# Reading a binder interface one mutation at a time: an OmpH family target

The target is an OmpH family outer membrane protein from Gammaproteobacteria; the sequence may be one domain of it. The binder is an 85-residue minibinder. Nothing here has been measured in the laboratory: the structures and the outcomes alike are computed.

Target sequence: MTMRMAVAVILLGLTSLAHAEMKVGVIDLAQLLREAPQARALRESLEADLEQRKRMLAREETAFTQKQEDFDRNVQTLSPERREQMERELLAAQRELIRKRRQFEEELQARRMEGLREIDRNVSRVIRDLAEREGFDLILSEGVLYASQRMDITARVIQELQGKAR

Starting design: MNIEDYKKLKDLLKEFAEDNPEAWEKVKKAIKKGNGHFDTRRAIREITETNDDLKDLIDRLLNEGPDNRMELEMAILFLALYDEE

In silico complex, binder last:
Amino acid sequence: MTMRMAVAVILLGLTSLAHAEMKVGVIDLAQLLREAPQARALRESLEADLEQRKRMLAREETAFTQKQEDFDRNVQTLSPERREQMERELLAAQRELIRKRRQFEEELQARRMEGLREIDRNVSRVIRDLAEREGFDLILSEGVLYASQRMDITARVIQELQGKAR
Amino acid sequence: MNIEDYKKLKDLLKEFAEDNPEAWEKVKKAIKKGNGHFDTRRAIREITETNDDLKDLIDRLLNEGPDNRMELEMAILFLALYDEE
Repeated sequence: MTMRMAVAVILLGLTSLAHAEMKVGVIDLAQLLREAPQARALRESLEADLEQRKRMLAREETAFTQKQEDFDRNVQTLSPERREQMERELLAAQRELIRKRRQFEEELQARRMEGLREIDRNVSRVIRDLAEREGFDLILSEGVLYASQRMDITARVIQELQGKAR
Repeated sequence: MNIEDYKKLKDLLKEFAEDNPEAWEKVKKAIKKGNGHFDTRRAIREITETNDDLKDLIDRLLNEGPDNRMELEMAILFLALYDEE
């Protein structure tokens, strides 16, 4: 008798668990990067710096090209010593231009990487806080063929990121 | 992801884009279109099918830490959306 009652209680518990629902959220990372204020700020900062440095490098390349052309125009009238001196000066100027271009590229990549790392930390924090606050059991960003609009929390994550940016 | 790995990822993606311009444009268009549920995984798959060095880098980064996946995906997406060099 007690064993049959225990089995019935267990079965009732099992059917109750079978009807439990998970709360699942879905995030579109591409939309997040297009619309999050931190991503916009990083993009705008990188674009402004790139344009300024491109203009600076273009002026220096033009100056080097002019110096090269002046040498080519005058090389037949130079003494051997003066010719060798000017060739060394042109080589040194070329090395400096290459160094500046490399330095610019490295600085841009470092800024981009640091900015993306900070966005990742902020997004991860927002997702965790949202999940804990609202009882999400799982949040997905990939492998989703379809999700109802109710499950798509991308806009809410962006809104939370807007509040954190203040 | 450290700066050295980030530079390697960018260089390998640039190499892929130069060797496979039509595939790269297709990846960028899919990401910019805003149907992102499969965009990052599809982009990684197309890239790794043609470049073993890139596949090895991605596999190593994912093996070093499961939390690296979102950072890696964001880096690839950001480069596809906004890198015009």

The starting design leans on its helix 5, which lies across target helices. Along it, M70, M74, L77 and L81 pack on a mostly greasy strip including target L29, A30, L33 and V123, while F78 reaches target L42, L46, R112 and L116. The side chain of Y82 hydrogen-bonds to the backbone of target L33. Two charged residues on this helix form salt bridges: E71 with target R117, and R69 with target E142.

The other helices hold the edges. On helix 1, I3, Y6 and K10 sit over target Q109 to M113. On helix 3, H37 packs on target V26 and V144, F38 on target L145, and R41 pairs with target E142. The backbone of I31, on helix 2, hydrogen-bonds to target R34.

Each mutant below is built on the running best and compared with it. The headings give the mutations, so pause there and guess.

## F to W at position 38, Y to E at position 82

This mutant ranks far worse, and the running best stays as it is. In the starting design, F38 packs on target L145, and Y82 packs on target R43 as well as bonding to the L33 backbone. With both changed, the prediction no longer settles on a dependable binding arrangement, so there are no new contacts to interpret. The two mutations cannot be separated.

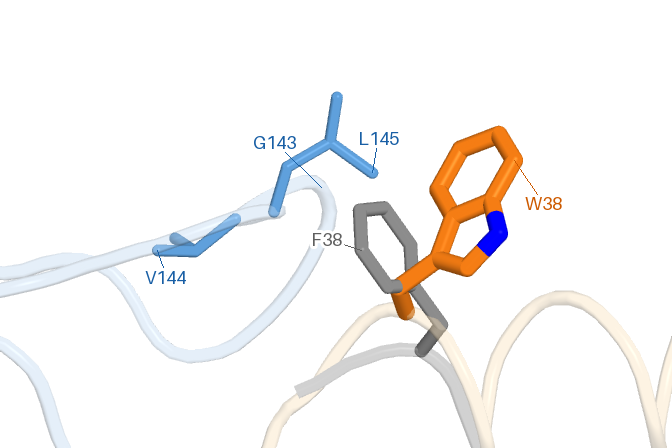
Close-up of F to W at position 38, old side chain gray and new one orange, with target residues G143, V144 and L145 in blue. Each close-up shows one of several predicted models, with close polar atoms joined by dashes; a bond that most other predictions lack is treated as absent in the text.

## E to F at position 71, D to G at position 83

This mutant comes out ahead in the prediction, and both mutations are carried forward. E71 had a salt bridge with target R117 but also sat near the like charge of target D120. F71 instead packs on target M113, L116, R117 and D120. A likely reason is that a large aromatic ring suits the greasy M113 and L116 better than a charge does. D83 had only a marginal contact with target R112, and G83 has none; its share is untested.

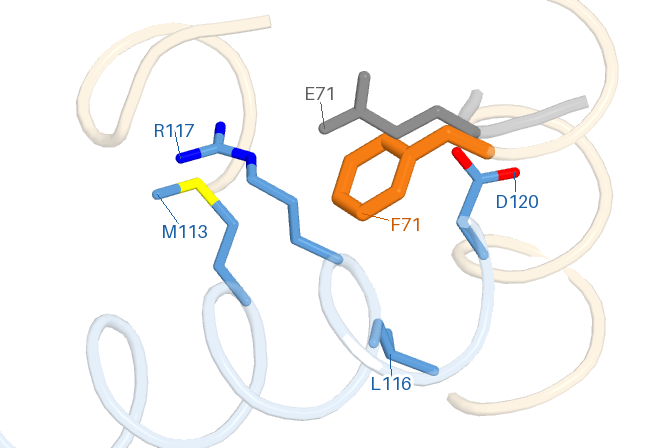
E to F at position 71, with target residues M113, L116, R117 and D120.

## F to M at position 78, L to W at position 81

The pair ranks worse and is dropped. In the running best, F78 fills a pocket formed by target L33, L42, R43, L46, R112 and L116; M78 keeps only R43 and L116. W81 holds target R34 and adds R43, while Y82 loses its hydrogen bond to L33. The thinner, non-aromatic side chain at 78 probably fills the pocket less well, though W81 may contribute to the drop.

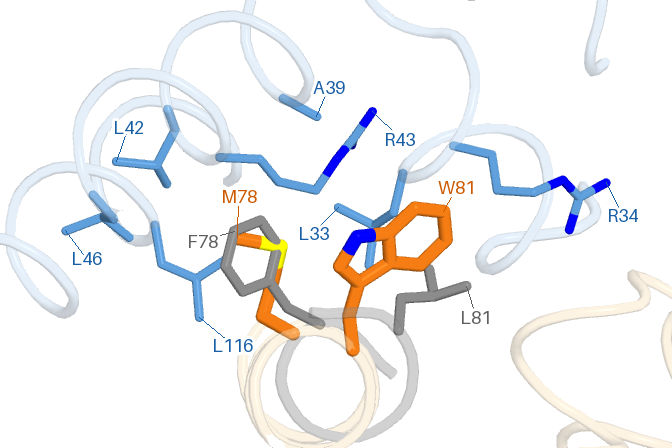
F to M at position 78 and L to W at position 81, with target residues L33, R34, A39, L42, R43, L46 and L116.

## K to L at position 32, E to K at position 85

Again the prediction ranks the mutant worse, and neither mutation is kept. E85, in the loop at the binder's end, pairs with target K54; K85 cannot, since both charges are now positive, and it only grazes target L50, L108 and R112. At position 32, the backbone hydrogen bond to target R34 disappears. The Y82 bond to L33 goes too, so the loss has several possible sources.

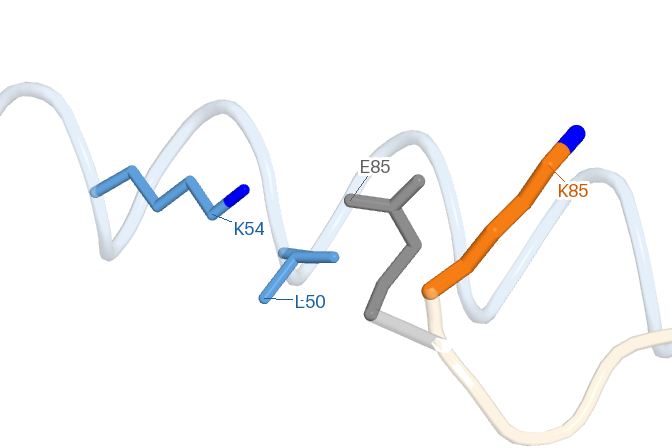
E to K at position 85, with target residues L50 and K54.

## K to R at position 10, H to F at position 37

This mutant ranks about level with the running best, which is left unchanged. R10 keeps both the salt bridge with target E105 and the packing on target Q109, as expected when one positive side chain replaces another. F37 covers the same target residues as H37: V26, I27, D28 and V144. With contacts this similar, a near tie is unsurprising.

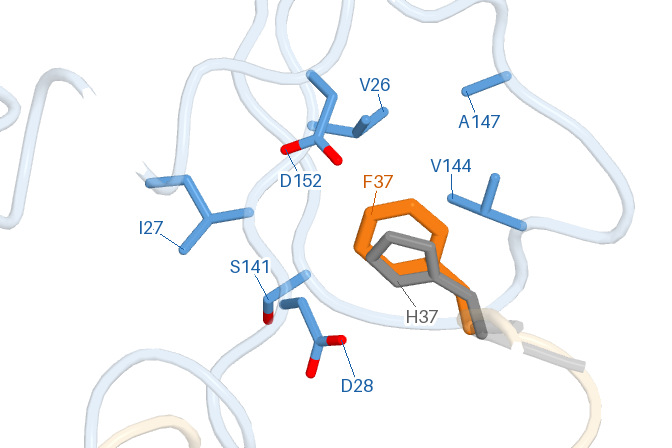
H to F at position 37, with target residues V26, I27, D28, S141, V144, A147 and D152.

## I to E at position 3, K to M at position 10

This mutant ranks better, and both mutations join the running best. The contacts do not explain why. I3 packed on target Q109, A110 and M113, whereas E3 keeps only M113. K10 gives up its salt bridge with target E105, and M10 has just a faint contact with Q109. The interface looks lighter at both positions, yet the prediction prefers it, and nothing shows which mutation helps.

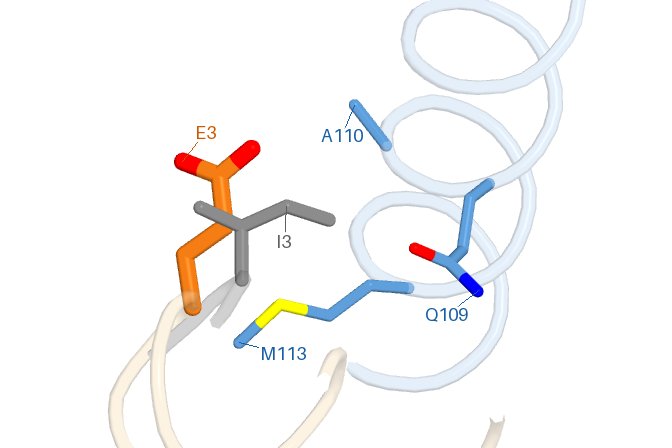
I to E at position 3, with target residues Q109, A110 and M113.

## F to W at position 71, L to A at position 77

Here the mutant falls far behind, and the running best stands. W71 packs on target M113 and L116 but loses the R117 and D120 contacts of F71. L77, which packed on target L29, A30 and L33, shrinks to an alanine that just reaches L33. Lost greasy surface at 77 is a plausible cause, but the bulkier ring at 71 may matter as well.

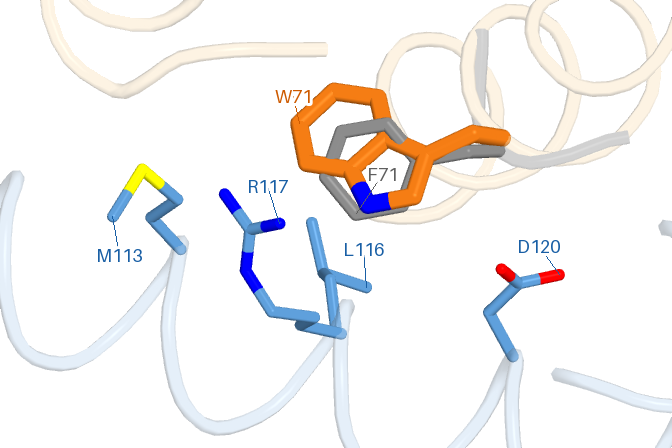
F to W at position 71, with target residues M113, L116, R117 and D120.

## E to K at position 18, G to N at position 36

The outcome is about even, and neither mutation is adopted. Position 18 has no lasting contact with the target in either version. G36 grazes target D28, and N36 loses even that. Elsewhere, the binder's K14 comes near the like charge of target R112. Since these positions do so little at the interface, a small effect is reasonable.

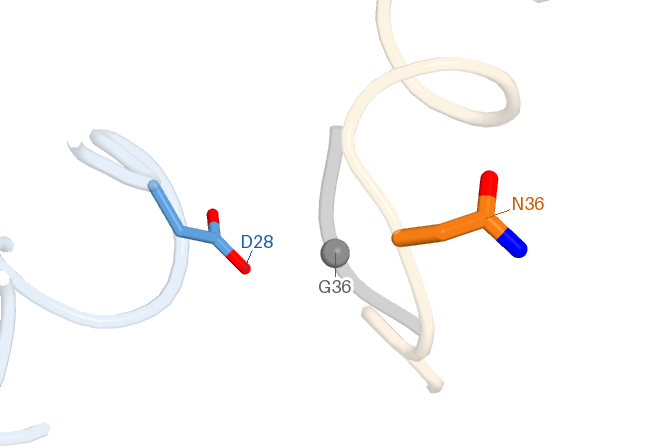
G to N at position 36, with target residue D28.

## N to K at position 35, L to Q at position 81

This mutant ranks worse and is set aside. Position 35 makes no lasting target contact before or after. L81, however, packs on target L33 and R34, and Q81 trades that for a side-chain hydrogen bond to the backbone of target A30. The Y82 bond to L33 also vanishes. Probably a polar side chain is a poor replacement for a greasy one beside L33.

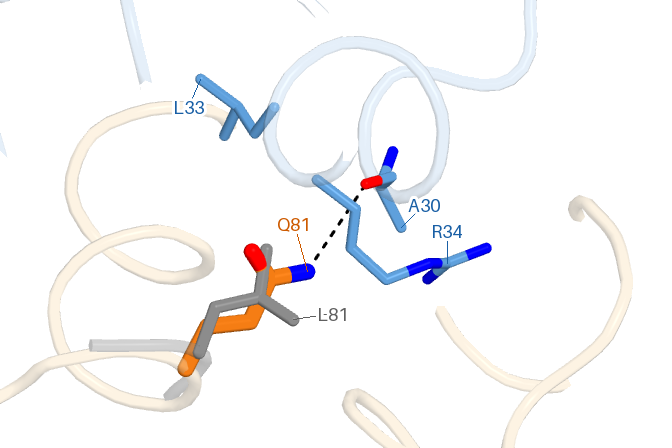
L to Q at position 81, with target residues A30, L33 and R34.

## H to S at position 37, L to Q at position 81

The mutant comes out behind, so nothing changes in the running best. Q81 makes the same swap as before, packing on L33 and R34 for a bond to the A30 backbone. S37 loses the packing of H37 on target V26 and V144 and bonds to the backbone of target S141 instead. Serine is likely too small to cover the two valines, but position 81 blurs the verdict.

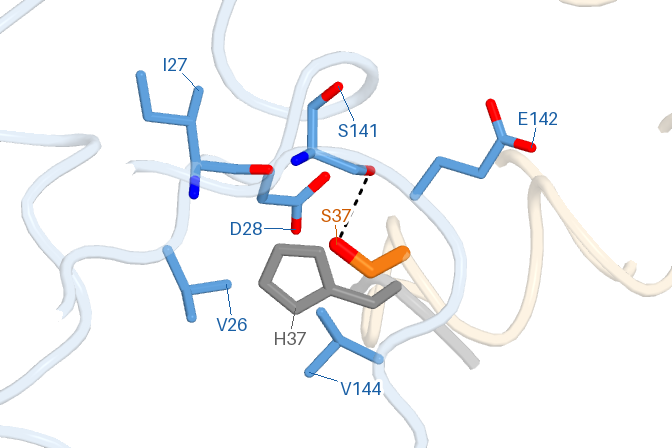
H to S at position 37, with target residues V26, I27, D28, S141, E142 and V144.

## H to S at position 37, F to A at position 78

Ranked worse, this mutant is not kept. A78 retains only target L116 of the six residues F78 packs on. S37 again gives up its packing, this time with a hydrogen bond to the backbone of target V144. Loss of bulk at 78 is the larger change in contacts and a reasonable suspect, though the two mutations arrive together.

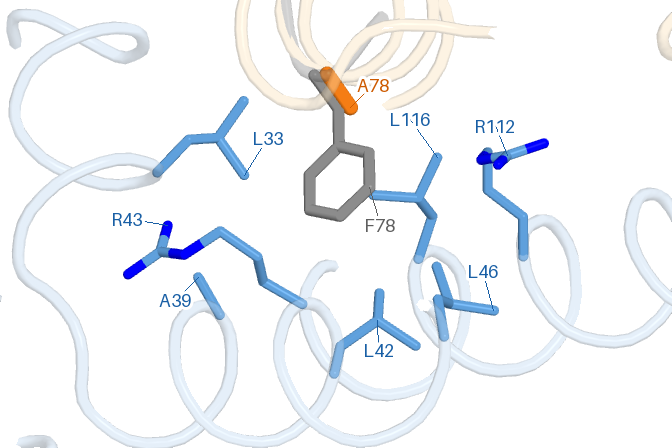
F to A at position 78, with target residues L33, A39, L42, R43, L46, R112 and L116.

## H to M at position 37, F to R at position 71

The prediction puts this mutant far behind, and the running best holds. M37 keeps target V26 and V144 and adds I27 and D28, so its contacts give no sign of harm. R71 gains a salt bridge with target D120 but loses the packing on L116 and R117. An arginine here also brings a positive charge towards the positive R117, which may be part of the problem.

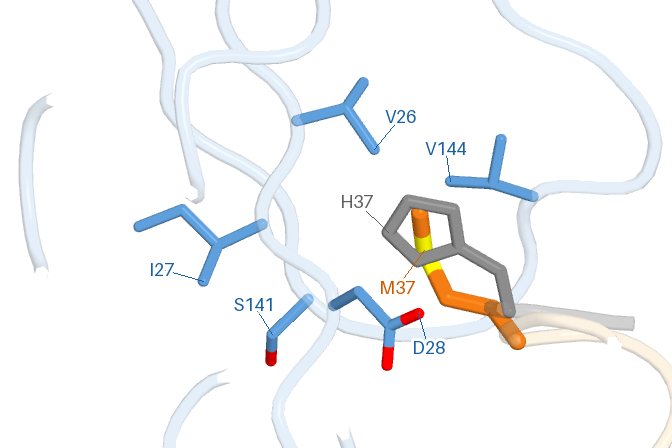
H to M at position 37, with target residues V26, I27, D28, S141 and V144.

## I to F at position 31, R to F at position 69

This mutant ranks worse, and the original residues remain. The backbone hydrogen bond from position 31 to target R34 is gone, and F31 has no lasting target contact. R69 pairs with target E142; F69, having no charge, cannot, and merely touches it. L81 and Y82 also lose their contacts with L33, so the damage is spread too widely to assign.

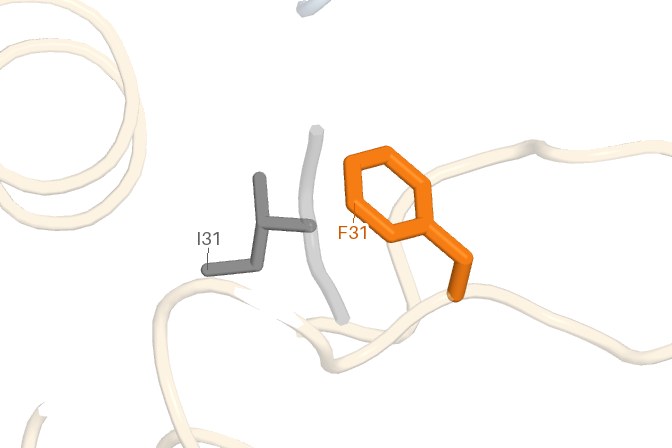
I to F at position 31, with the old binder laid onto the new pose; no target residue is close enough to be drawn.

## M to Y at position 10, M to K at position 70

The mutant ranks far worse and is discarded. Y10 actually gains packing on target R112. M70 packs on target L29, D120, V123 and S124; K70 replaces this with a salt bridge to D120 and hydrogen bonds to the D120 backbone and to S124. The new polar contacts evidently do not rescue the ranking, perhaps because a charge sits poorly beside L29 and V123.

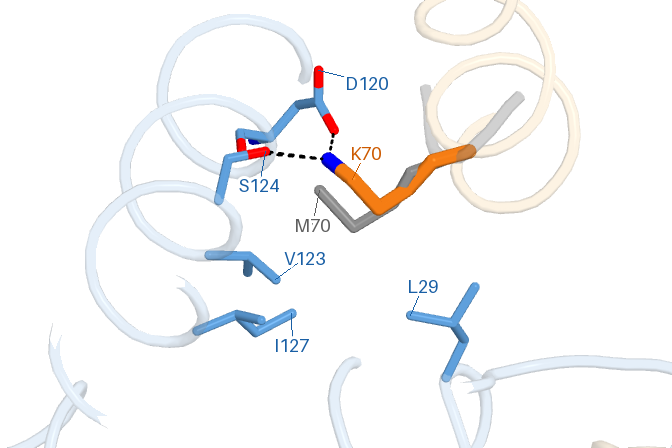
M to K at position 70, with target residues L29, D120, V123, S124 and I127.

## F to V at position 71, E to F at position 85

Once more the mutant lands far behind, and the running best is untouched. Position 85 has no lasting target contact in either version, so attention falls on 71. V71 is still greasy but smaller, and keeps only target D120, losing L116 and R117. Too little reach is the likely reason, although F85 is not ruled out.

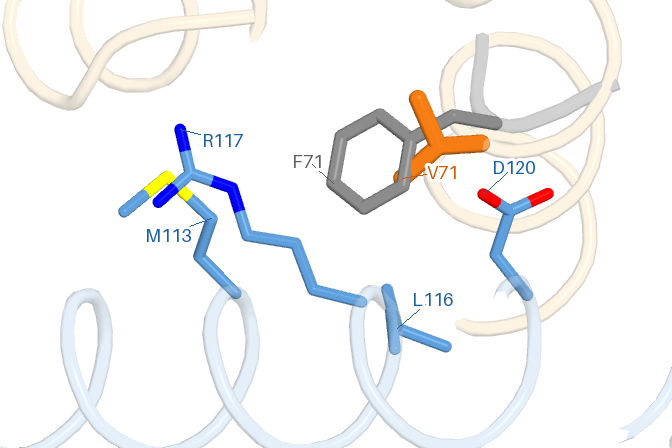
F to V at position 71, with target residues M113, L116, R117 and D120.

## G to Q at position 34, M to Y at position 74

This mutant ranks far worse and goes no further. G34 has only a slight contact with target R34, which Q34 loses. Y74 still packs on target L33 and D120 and gains L29 and V123, but gives up I119. Nearby, M70 loses D120 and V123, and F71 loses D120. The bulkier ring may be crowding its neighbors.

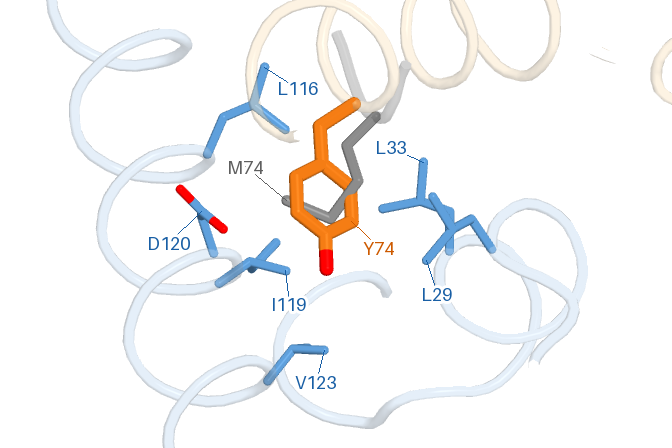
M to Y at position 74, with target residues L29, L33, L116, I119, D120 and V123.

## G to Q at position 34, F to A at position 78

The mutant ranks worse, leaving the running best in place. Q34 touches target R34 as faintly as G34 does. A78 again keeps only target L116, losing L33, L42, R43, L46 and R112. The binder's D11 gains a hydrogen bond to target Q109, without lifting the ranking. The small side chain at 78 is the likelier cause.

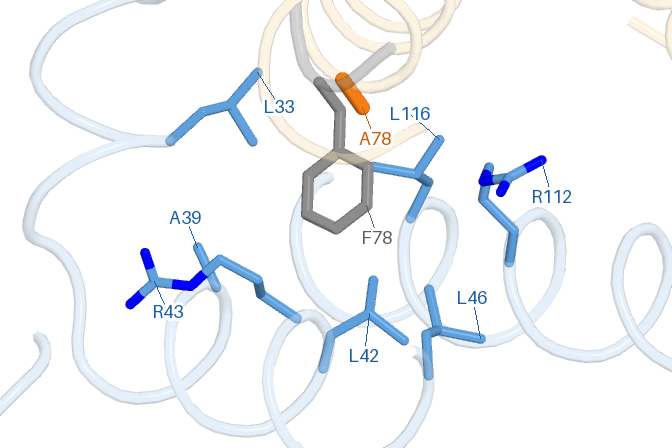
F to A at position 78, with target residues L33, A39, L42, R43, L46, R112 and L116.

## H to Q at position 37, M to W at position 70

This mutant, too, comes out behind and is not adopted. Q37 swaps packing on target V26 and V144 for contacts with D28 and S141 and hydrogen bonds to the backbones of I27 and S141. W70 keeps L29 and V123, loses S124, and hydrogen-bonds to D120. F78 loses L33 and E73 loses L29. Either mutation could be responsible.

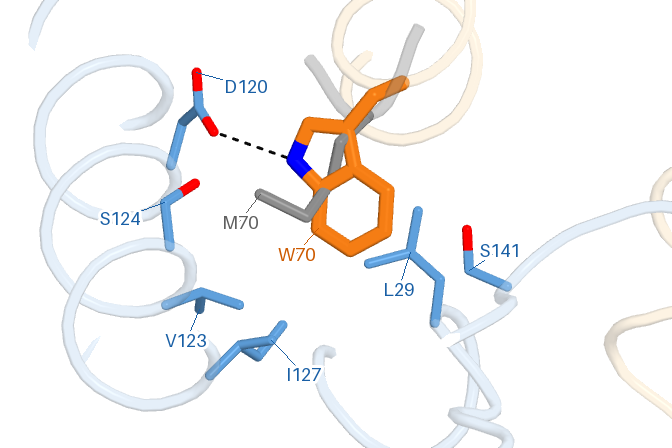
M to W at position 70, with target residues L29, D120, V123, S124, I127 and S141.

## The overall best

The best design is the running best formed by I to E at position 3 and K to M at position 10, added to E to F at position 71 and D to G at position 83. It ranks far better than the starting design, and its predicted interface is confident.

Final design: MNEEDYKKLMDLLKEFAEDNPEAWEKVKKAIKKGNGHFDTRRAIREITETNDDLKDLIDRLLNEGPDNRMFLEMAILFLALYGEE

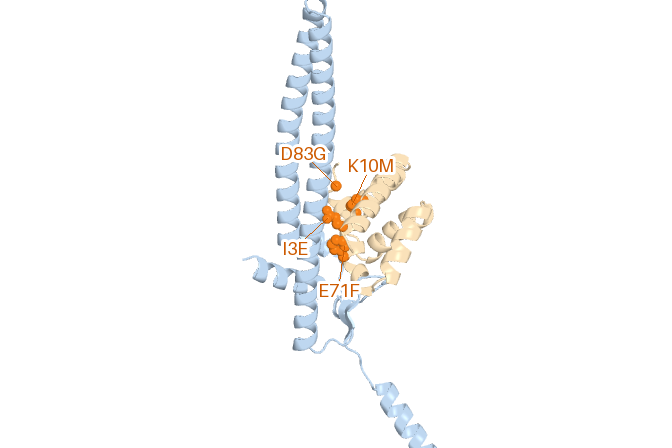
The whole final complex, target pale blue and binder pale orange, with the side chains that differ from the start as orange spheres.

## What this target wants from a binder

The predictions favor a greasy helix 5 laid along the target's helices. Position 78 wants a large aromatic side chain: F fills the pocket around target L42, L46 and L116, and every mutant with M or A there ranks worse. Position 71 favors F over E, W, R and V, always in paired tests; it seems to need an uncharged ring of the right size against L116 and R117.

M at 70 and 74 and L at 77 and 81 look worth keeping. Charge or extra bulk at 70, a ring at 74, a small side chain at 77, and Q or W at 81 all appear only in lower-ranked mutants, though each had a partner. Keeping Y82, which bonds to the L33 backbone, and R69, which pairs with target E142, is the cautious choice.

At the edges, position 37 tolerates H or F over target V26 and V144, while small or polar S and Q appear only in mutants that rank worse. Helix 1 is more forgiving: E3 and M10 together are favored despite fewer contacts, for reasons the contacts do not reveal.

Above all, avoid trading greasy packing on helix 5 for a new hydrogen bond or salt bridge. At positions 70, 71 and 81, mutants that do so fall behind in the prediction.